The target is a nuclear transport factor 2 family protein from Bacteroidota.

Target sequence: MVTETFAKSFADTWAAAWNAHNLDAILSHYSDNFTIETPMAAKLLAGNEGVVHGKEAVREYWQIGLQRIPDLHFEILDVLTGINSLTIYYINTATGRKSAESLFFNDTGKIHRAFVMYS

Starting minibinder: RRFGDLSPEEQEEVYRRILREFIAILERKLAELERSGRDDAATRRKMRRLRDAIRELRRKLAQ

Modelled complex:
């Protein structure tokens, strides 16, 4: 099971990468072939059904997000632990939007699947 | 071996590796800005934020 200590520490580091607006730091948490499912991709990417595959495509998608929200800042509200996963519940203080993001780890501690849910 | 099968100590070592990678990435960005020679207010602000973040991450790694 993912420990509470790891989950809280990882979530803080994950949010710090986003708050630094550094795509390399953000992507360092993810496997090369990871998949993210998020309603925001369907909104921002023409023809996309809300799923983005692979680091290169996700980098391009996240670049758009950071450009649209230049004052993006995540604050963690809670962290929930699973067997091989954790969920970060957080707020983007730039927009007031709350999100739950479930992150599934591979055997080396990289995220290989992510699911985003918005309030 | 699944990540959740790792002991608490093994999970802590993965977290320390994550911190080291993060610090290295921020240090590379800071070095790029220093080499650019730009001295406007926006660049100085970015560099200050990077130095503060690196300091905090190094403090966490030292625990």
């Amino acid at each position: 099971m993912v420990t509470e200590t790891f989950a809280k520490s990882f979530a803080d580091t994950w949010a710090a990468a986003w708050n630094a607006h550094n795509l390399d730091a953000i992507l360092s948490h993810y496997s090369d072939n990871f998949t993210i499912e998020t309603p925001m991709a369907a909104k921002l990417l023409a023809g996309n059904e809300g799923v983005v595959h692979g680091k290169e495509a996700v980098r391009e998608y996240w670049q758009i997000g950071l450009q649209r929200i230049p004052d993006l800042h995540f604050e963690i509200l809670d962290v929930l632990t699973g067997i091989n996963s954790l969920t970060i519940y957080y707020i983007n203080t730039a927009t007031g939007r709350k999100s739950a993001e479930s992150l599934f780890f591979n055997d080396t501690g990289k995220i290989h699947r992510a699911f985003v849910m918005y309030s | 071996r699944r990540f959740g099968d790792l002991s608490p100590e093994e999970q802590e070592e993965v977290y320390r590796r994550i911190l080291r990678e993060f610090i290295a990435i921020l240090e590379r960005k800071l070095a790029e800005l220093e080499r650019s020679g730009r001295d406007d207010a926006a660049t100085r602000r970015k560099m200050r934020r990077l130095r503060d973040a690196i300091r905090e991450l190094r403090r966490k790694l030292a625990q």

All structures and binding effects described here are computed, and none has been measured.

## Trial 1

Would F3Y with K29A be a step backward for this binder? Yes, predicted binding worsens sharply. F3, in the binder's opening loop, rests against target V2, F6, F105 and G109, while K29 in helix 1 only grazes target N22. A hydroxyl may suit that greasy patch poorly, but the variant has no reliable modelled placement, so neither mutation can be singled out. The starting design remains the incumbent.

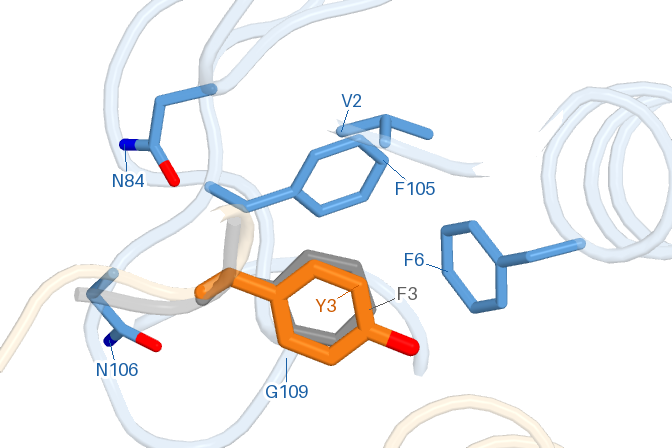
F3Y beside target V2, F6, F105 and G109, with the old side chain gray, the new one orange and target residues blue. These views use one predicted model apiece and draw its polar contacts as dashes; the discussion ignores those that don't recur across predictions.

## Trial 2

Is it true that V14I with L26K would leave binding unaffected? No, predicted binding drops steeply. In helix 1, V14 leans on target F6 and L26 brushes target N22. The model cannot settle how this variant docks. A charge replacing leucine could be more disruptive than an extra carbon at position 14, but that is a guess. Neither mutation is kept.

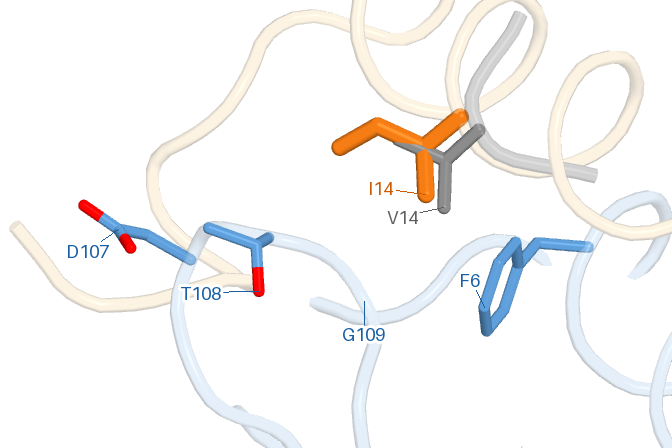
V14I near target F6, T108 and G109.

## Trial 3

Would the R2P, L19R, K29S variant outcompete the incumbent? Yes, by a wide predicted margin. Loop residue 2 loosens its contact with target N84, and helix 1 residue 19 loses its faint touch on target T13. The short S29 hydrogen-bonds to target N22, which lysine only grazed.

Binder L26 gains contact with target A25, and R49 with target A20 and H21, although binder E21 loses its salt bridge to target K110. Serine may let the helices sit closer, and proline may stiffen the loop, but their shares are unknown. This becomes the incumbent.

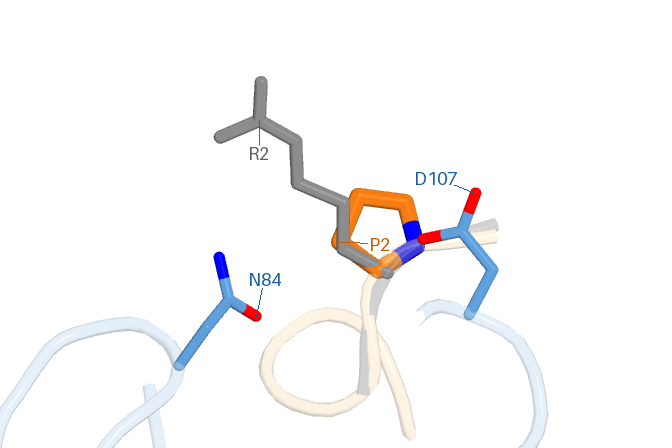
R2P near target N84 and D107.

## Trial 4

What should F22T with E56F do to target engagement? Probably strengthen it. In helix 1, F22 reaches target T13, A17, A25 and H29, whereas the smaller threonine packs only against T13. In helix 2, E56 has no lasting contact, but phenylalanine lies against target D12 and A16. Binder Q11 also gains a hydrogen bond to target T3. Relieved crowding or the removal of an acid near D12 could account for the gain. Both mutations are carried forward.

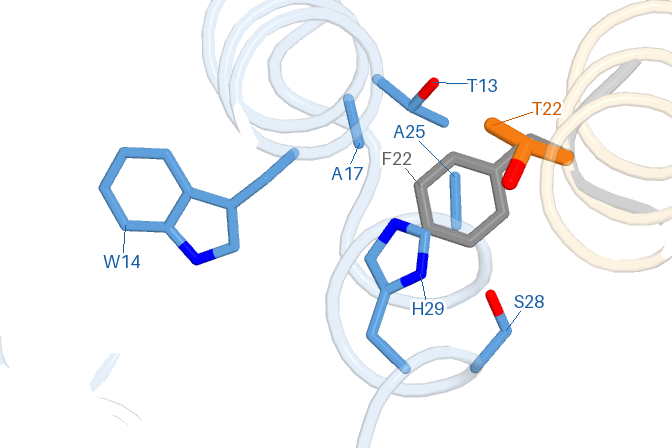
F22T among target T13, A17, A25 and H29.

## Trial 5

Does L26F improve binding? No, it is predicted to be roughly neutral. The ring keeps this helix 1 position's contacts with target N22 and A25 and adds A17 and A20. Meanwhile, binder Q11 loses a hydrogen bond to target T3, and binder A53 leaves target A16. Local gains may be offset elsewhere, and leucine stays.

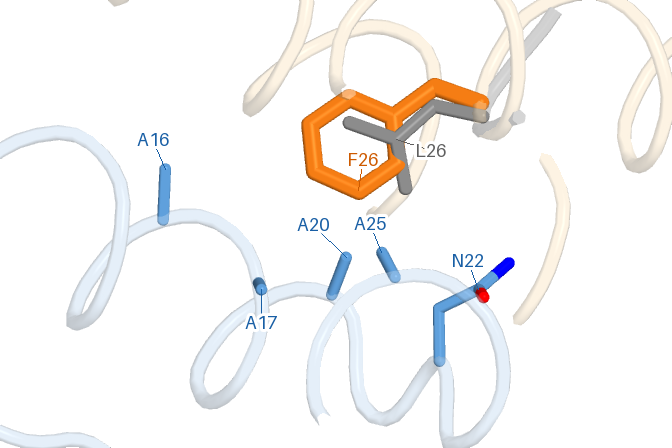
L26F beside target A17, A20, N22 and A25.

## Trial 6

Would Q11E with R49K set the binder back? No, the prediction is more like standing still. In helix 2, lysine does arginine's job, lying against target A20 and H21 and hydrogen-bonding to the P70 backbone. In helix 1, E11 keeps a hydrogen bond to target T3 and contact with F6, but lacks glutamine's bonds to the M1 and T3 backbone. Binder F3 and G4 also lose backbone bonds, while P2, Y15 and R19 find new contacts, perhaps compensating. The incumbent stands.

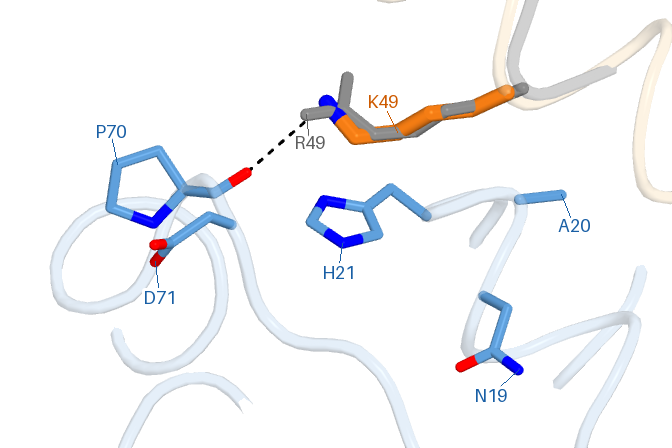
R49K near target A20, H21 and P70.

## Trial 7

Is it true that I25V with F56K would leave binding unaffected? Yes, essentially so in the model. Valine preserves helix 1's packing against target D24 and A25. Lysine in helix 2 gives up the ring's contacts with target D12 and A16, suggesting that F56's packing is dispensable. Neither mutation is adopted.

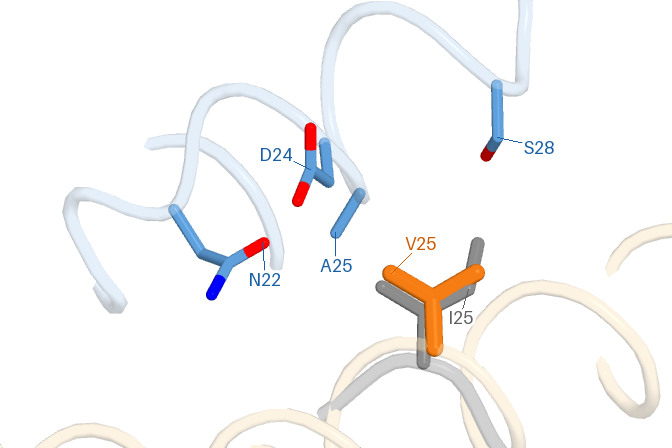
I25V beside target D24, A25 and S28.

## Trial 8

Would the V14W, R17Y, K60N variant outcompete the incumbent? Plausibly not, as they look evenly matched in the prediction. In helix 1, W14 retains contact with target F6 and reaches G109, hydrogen-bonding to its backbone. Y17 makes no lasting contact but removes a positive charge near target K110. In helix 2, N60 forfeits lysine's salt bridge to target D12. These changes may cancel, and none is kept.

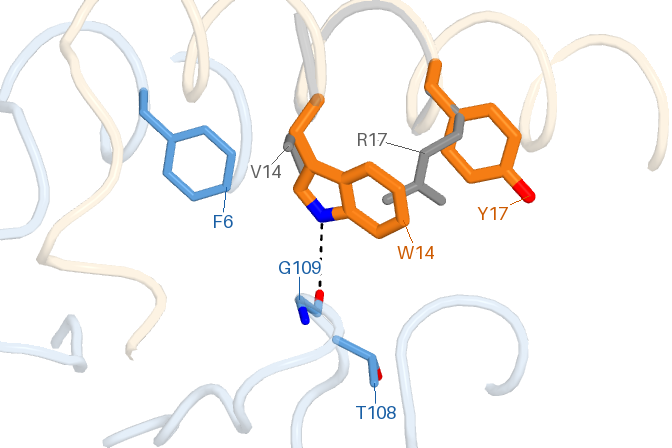
V14W and R17Y near target F6, T108 and G109.

## Trial 9

What would R19E, R49M and F56P mean for target engagement? Probably no change. E19 in helix 1 skims target T13, where arginine had no stable partner. In helix 2, M49 still meets target H21 but loses A20 and cannot supply the side-chain hydrogen bond to P70. P56 drops the contacts with target D12 and A16. The contacts do not explain why these losses, plus a helix proline, are tolerated. The incumbent is unchanged.

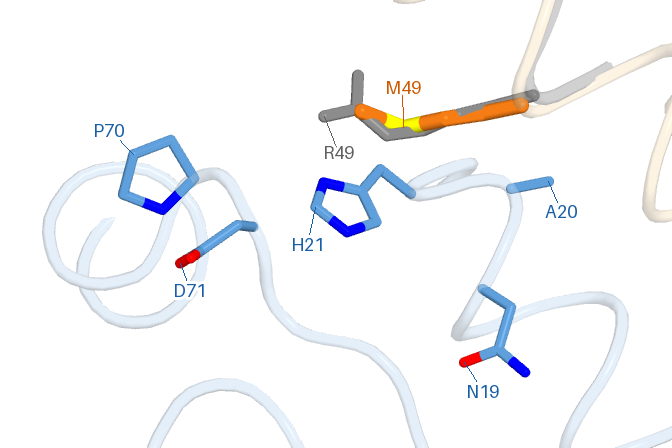
R49M near target A20, H21 and P70.

## Trial 10

Does R19L improve binding? Yes, according to the prediction. The restored helix 1 leucine only brushes target T13, while arginine had no lasting contact. Elsewhere, binder Y15 hydrogen-bonds to the target S9 backbone, K60 packs against S9, and binder E21 regains its salt bridge to target K110, though A53 leaves target A16.

The benefit seems indirect, perhaps through better seating of the helices. It also suggests that L19R did not drive the gain in trial 3. This is the new incumbent.

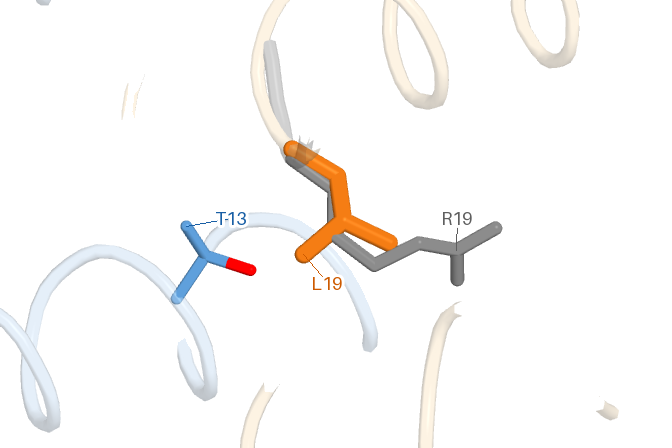
R19L beside target T13.

## Trial 11

Would P8K with L50K be a step backward? Yes, modelled binding worsens. Near the start of helix 1, K8 touches target T3 as proline did. In helix 2, K50 grazes target A20 and N22 as leucine did. Binder Y15 loses its bond to target S9, but the contacts otherwise explain little. Losing proline's rigidity or leucine's hydrophobicity might unsettle the binder itself. Both mutations are dropped.

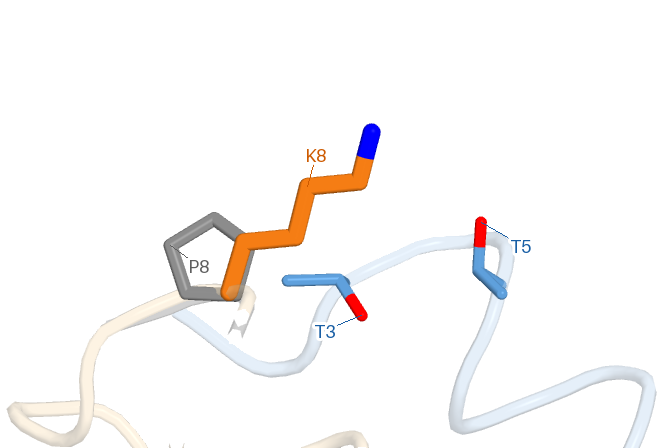
P8K near target T3 and T5.

## Trial 12

Is it true that I25K with R45N would leave binding unaffected? Yes, the predicted effect is negligible. K25 in helix 1 still packs against target D24 and A25 and extends to S28, its carbon chain presumably standing in for isoleucine. Position 45 in helix 2 has no stable target contact either way. Binder Y15 again loses its bond to target S9, so that bond looks optional. The incumbent stays.

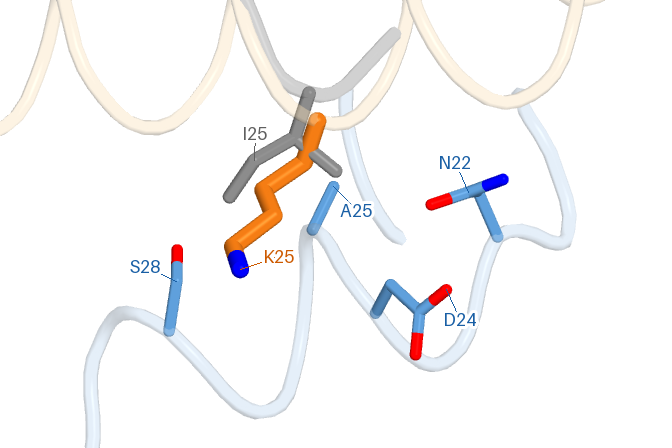
I25K beside target D24, A25 and S28.

## Trial 13

Would the I25L variant beat the incumbent? Plausibly not, since the model puts them about level. Leucine keeps helix 1 against target A25 but lets go of D24. The exact branching seems to matter little here, and isoleucine is retained.

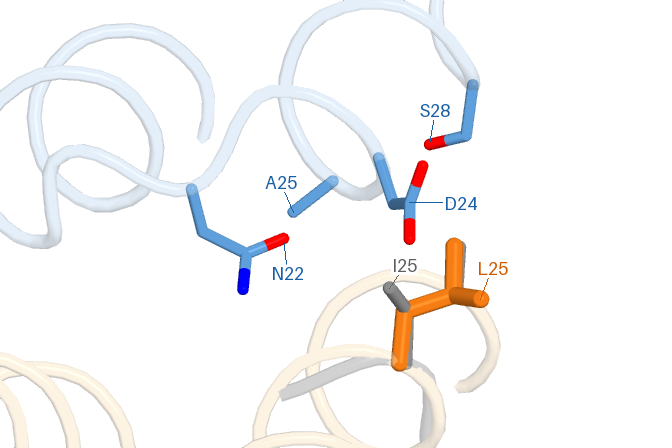
I25L beside target D24 and A25.

## Trial 14

How would G4S, Q11I and V14A affect target engagement? They would probably weaken it. In the loop, S4 keeps glycine's backbone bond to target N84 but loses the one to M1. In helix 1, I11 still touches target F6 but cannot make glutamine's hydrogen bonds to M1 and T3, and A14 loses valine's light touch on F6.

Binder P8 also leaves target T3, and Y15 leaves F10. The hold on the target's N-terminal region appears to loosen, with no single mutation identifiable as the cause. None is kept.

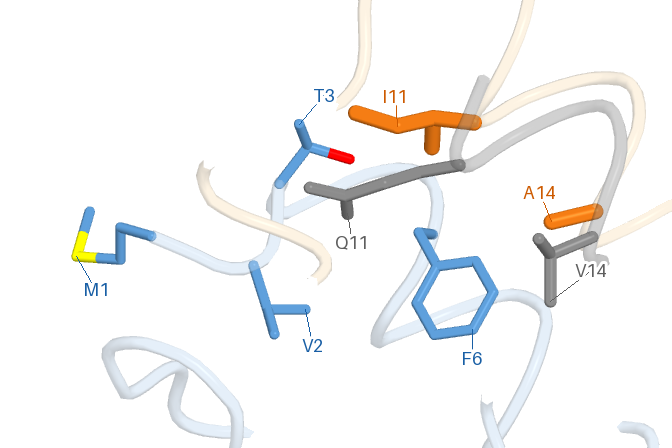
Q11I and V14A near target M1, V2, T3 and F6.

## Trial 15

Does L26F improve binding on the present incumbent? No, it makes predicted binding worse. As in trial 5, the helix 1 ring adds target A17 and A20 to N22 and A25. Binder R49 gains a hydrogen bond to target H21, but binder E21 loses its salt bridge to target K110, and binder T22 its hydrogen bond to target H29. In both trials the extra bulk may shift the binder, with a cost that depends on the surrounding sequence. Leucine remains.

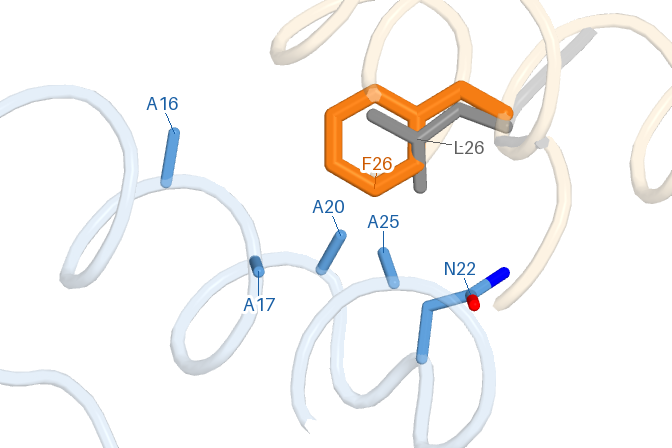
L26F beside target A17, A20, N22 and A25.

## Trial 16

Would R17M with L57P set the binder back? Yes, predicted binding falls a long way. M17 in helix 1 loses arginine's hydrogen bond to the target T108 backbone. P57 in helix 2 loses leucine's packing against target T13 and A16, and binder T22 and F56 lose contacts too.

Replacing R17 was tolerated in trial 8, so suspicion falls on the proline, which removes a hydrophobic contact and may distort the helix. Proline was tolerated at 56, so its location likely matters. Both mutations are discarded.

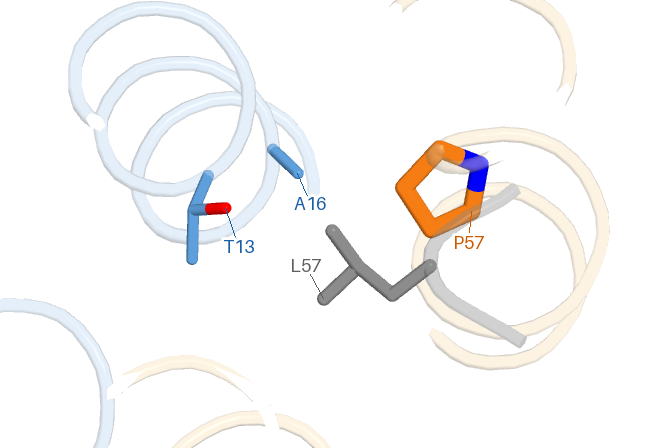
L57P beside target T13 and A16.

## Trial 17

Is it true that L19H with I25S would leave binding unaffected? No, it is expected to drop. In helix 1, H19 loses leucine's slight contact with target T13. S25 touches target A25 and hydrogen-bonds to its backbone but no longer reaches D24. Leucine lost D24 without harm, so that alone seems insufficient. Reduced hydrophobicity at either position could be responsible, and the incumbent holds.

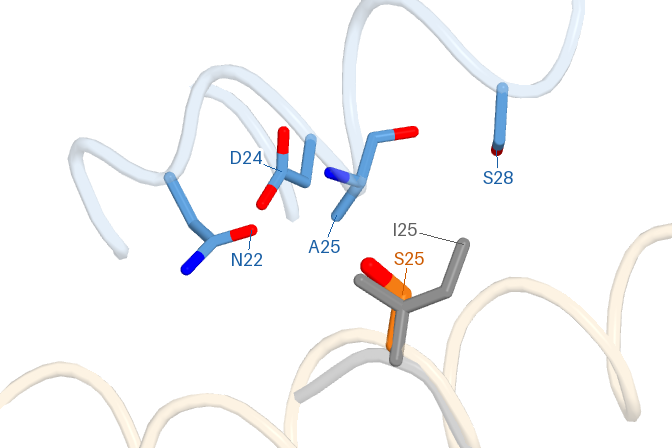
I25S beside target D24 and A25.

## What this target wants

The best design comes from trial 10 and is predicted to bind far better than the start, with a confidently modelled interface. It carries R2P, F22T, K29S and E56F, with position 19 back at leucine.

Final sequence: RPFGDLSPEEQEEVYRRILRETIAILERSLAELERSGRDDAATRRKMRRLRDAIRFLRRKLAQ

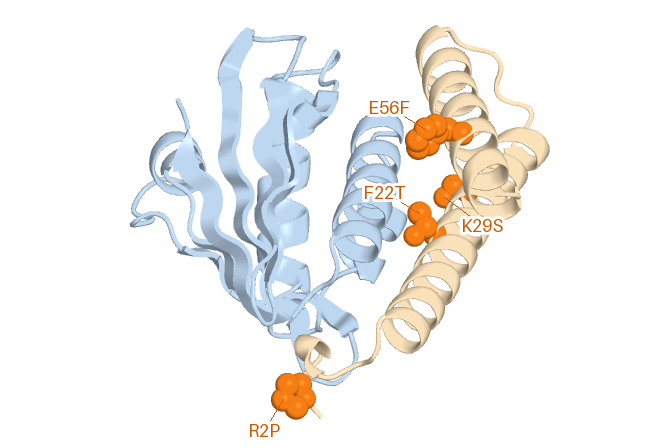
The final complex, with the target pale blue, the binder pale orange and side chains that differ from the start as orange spheres.

The predictions favor hydrophobic cover for target F6 and F10, supplied by binder F3 and the helix 1 pair Y15 and I18, and for target T13 and A16, supplied by L57. Around target M1 and T3, they favor keeping binder G4, P8 and a hydrogen-bonding residue at 11. Small polar side chains at binder 22 and 29 suit target H29 and N22, and leucine is preferred at 19 and 26. Binder 25 accepts valine, leucine, isoleucine or lysine against target A25.

The salt bridges from binder E21 and K60, and the contacts of R17, R49 and F56, appear more negotiable. The predictions argue against phenylalanine at 26 and, less certainly because these mutations came in combinations, against tyrosine at 3, proline at 57, and charged or small polar replacements for the leucines at 19, 26 and 50.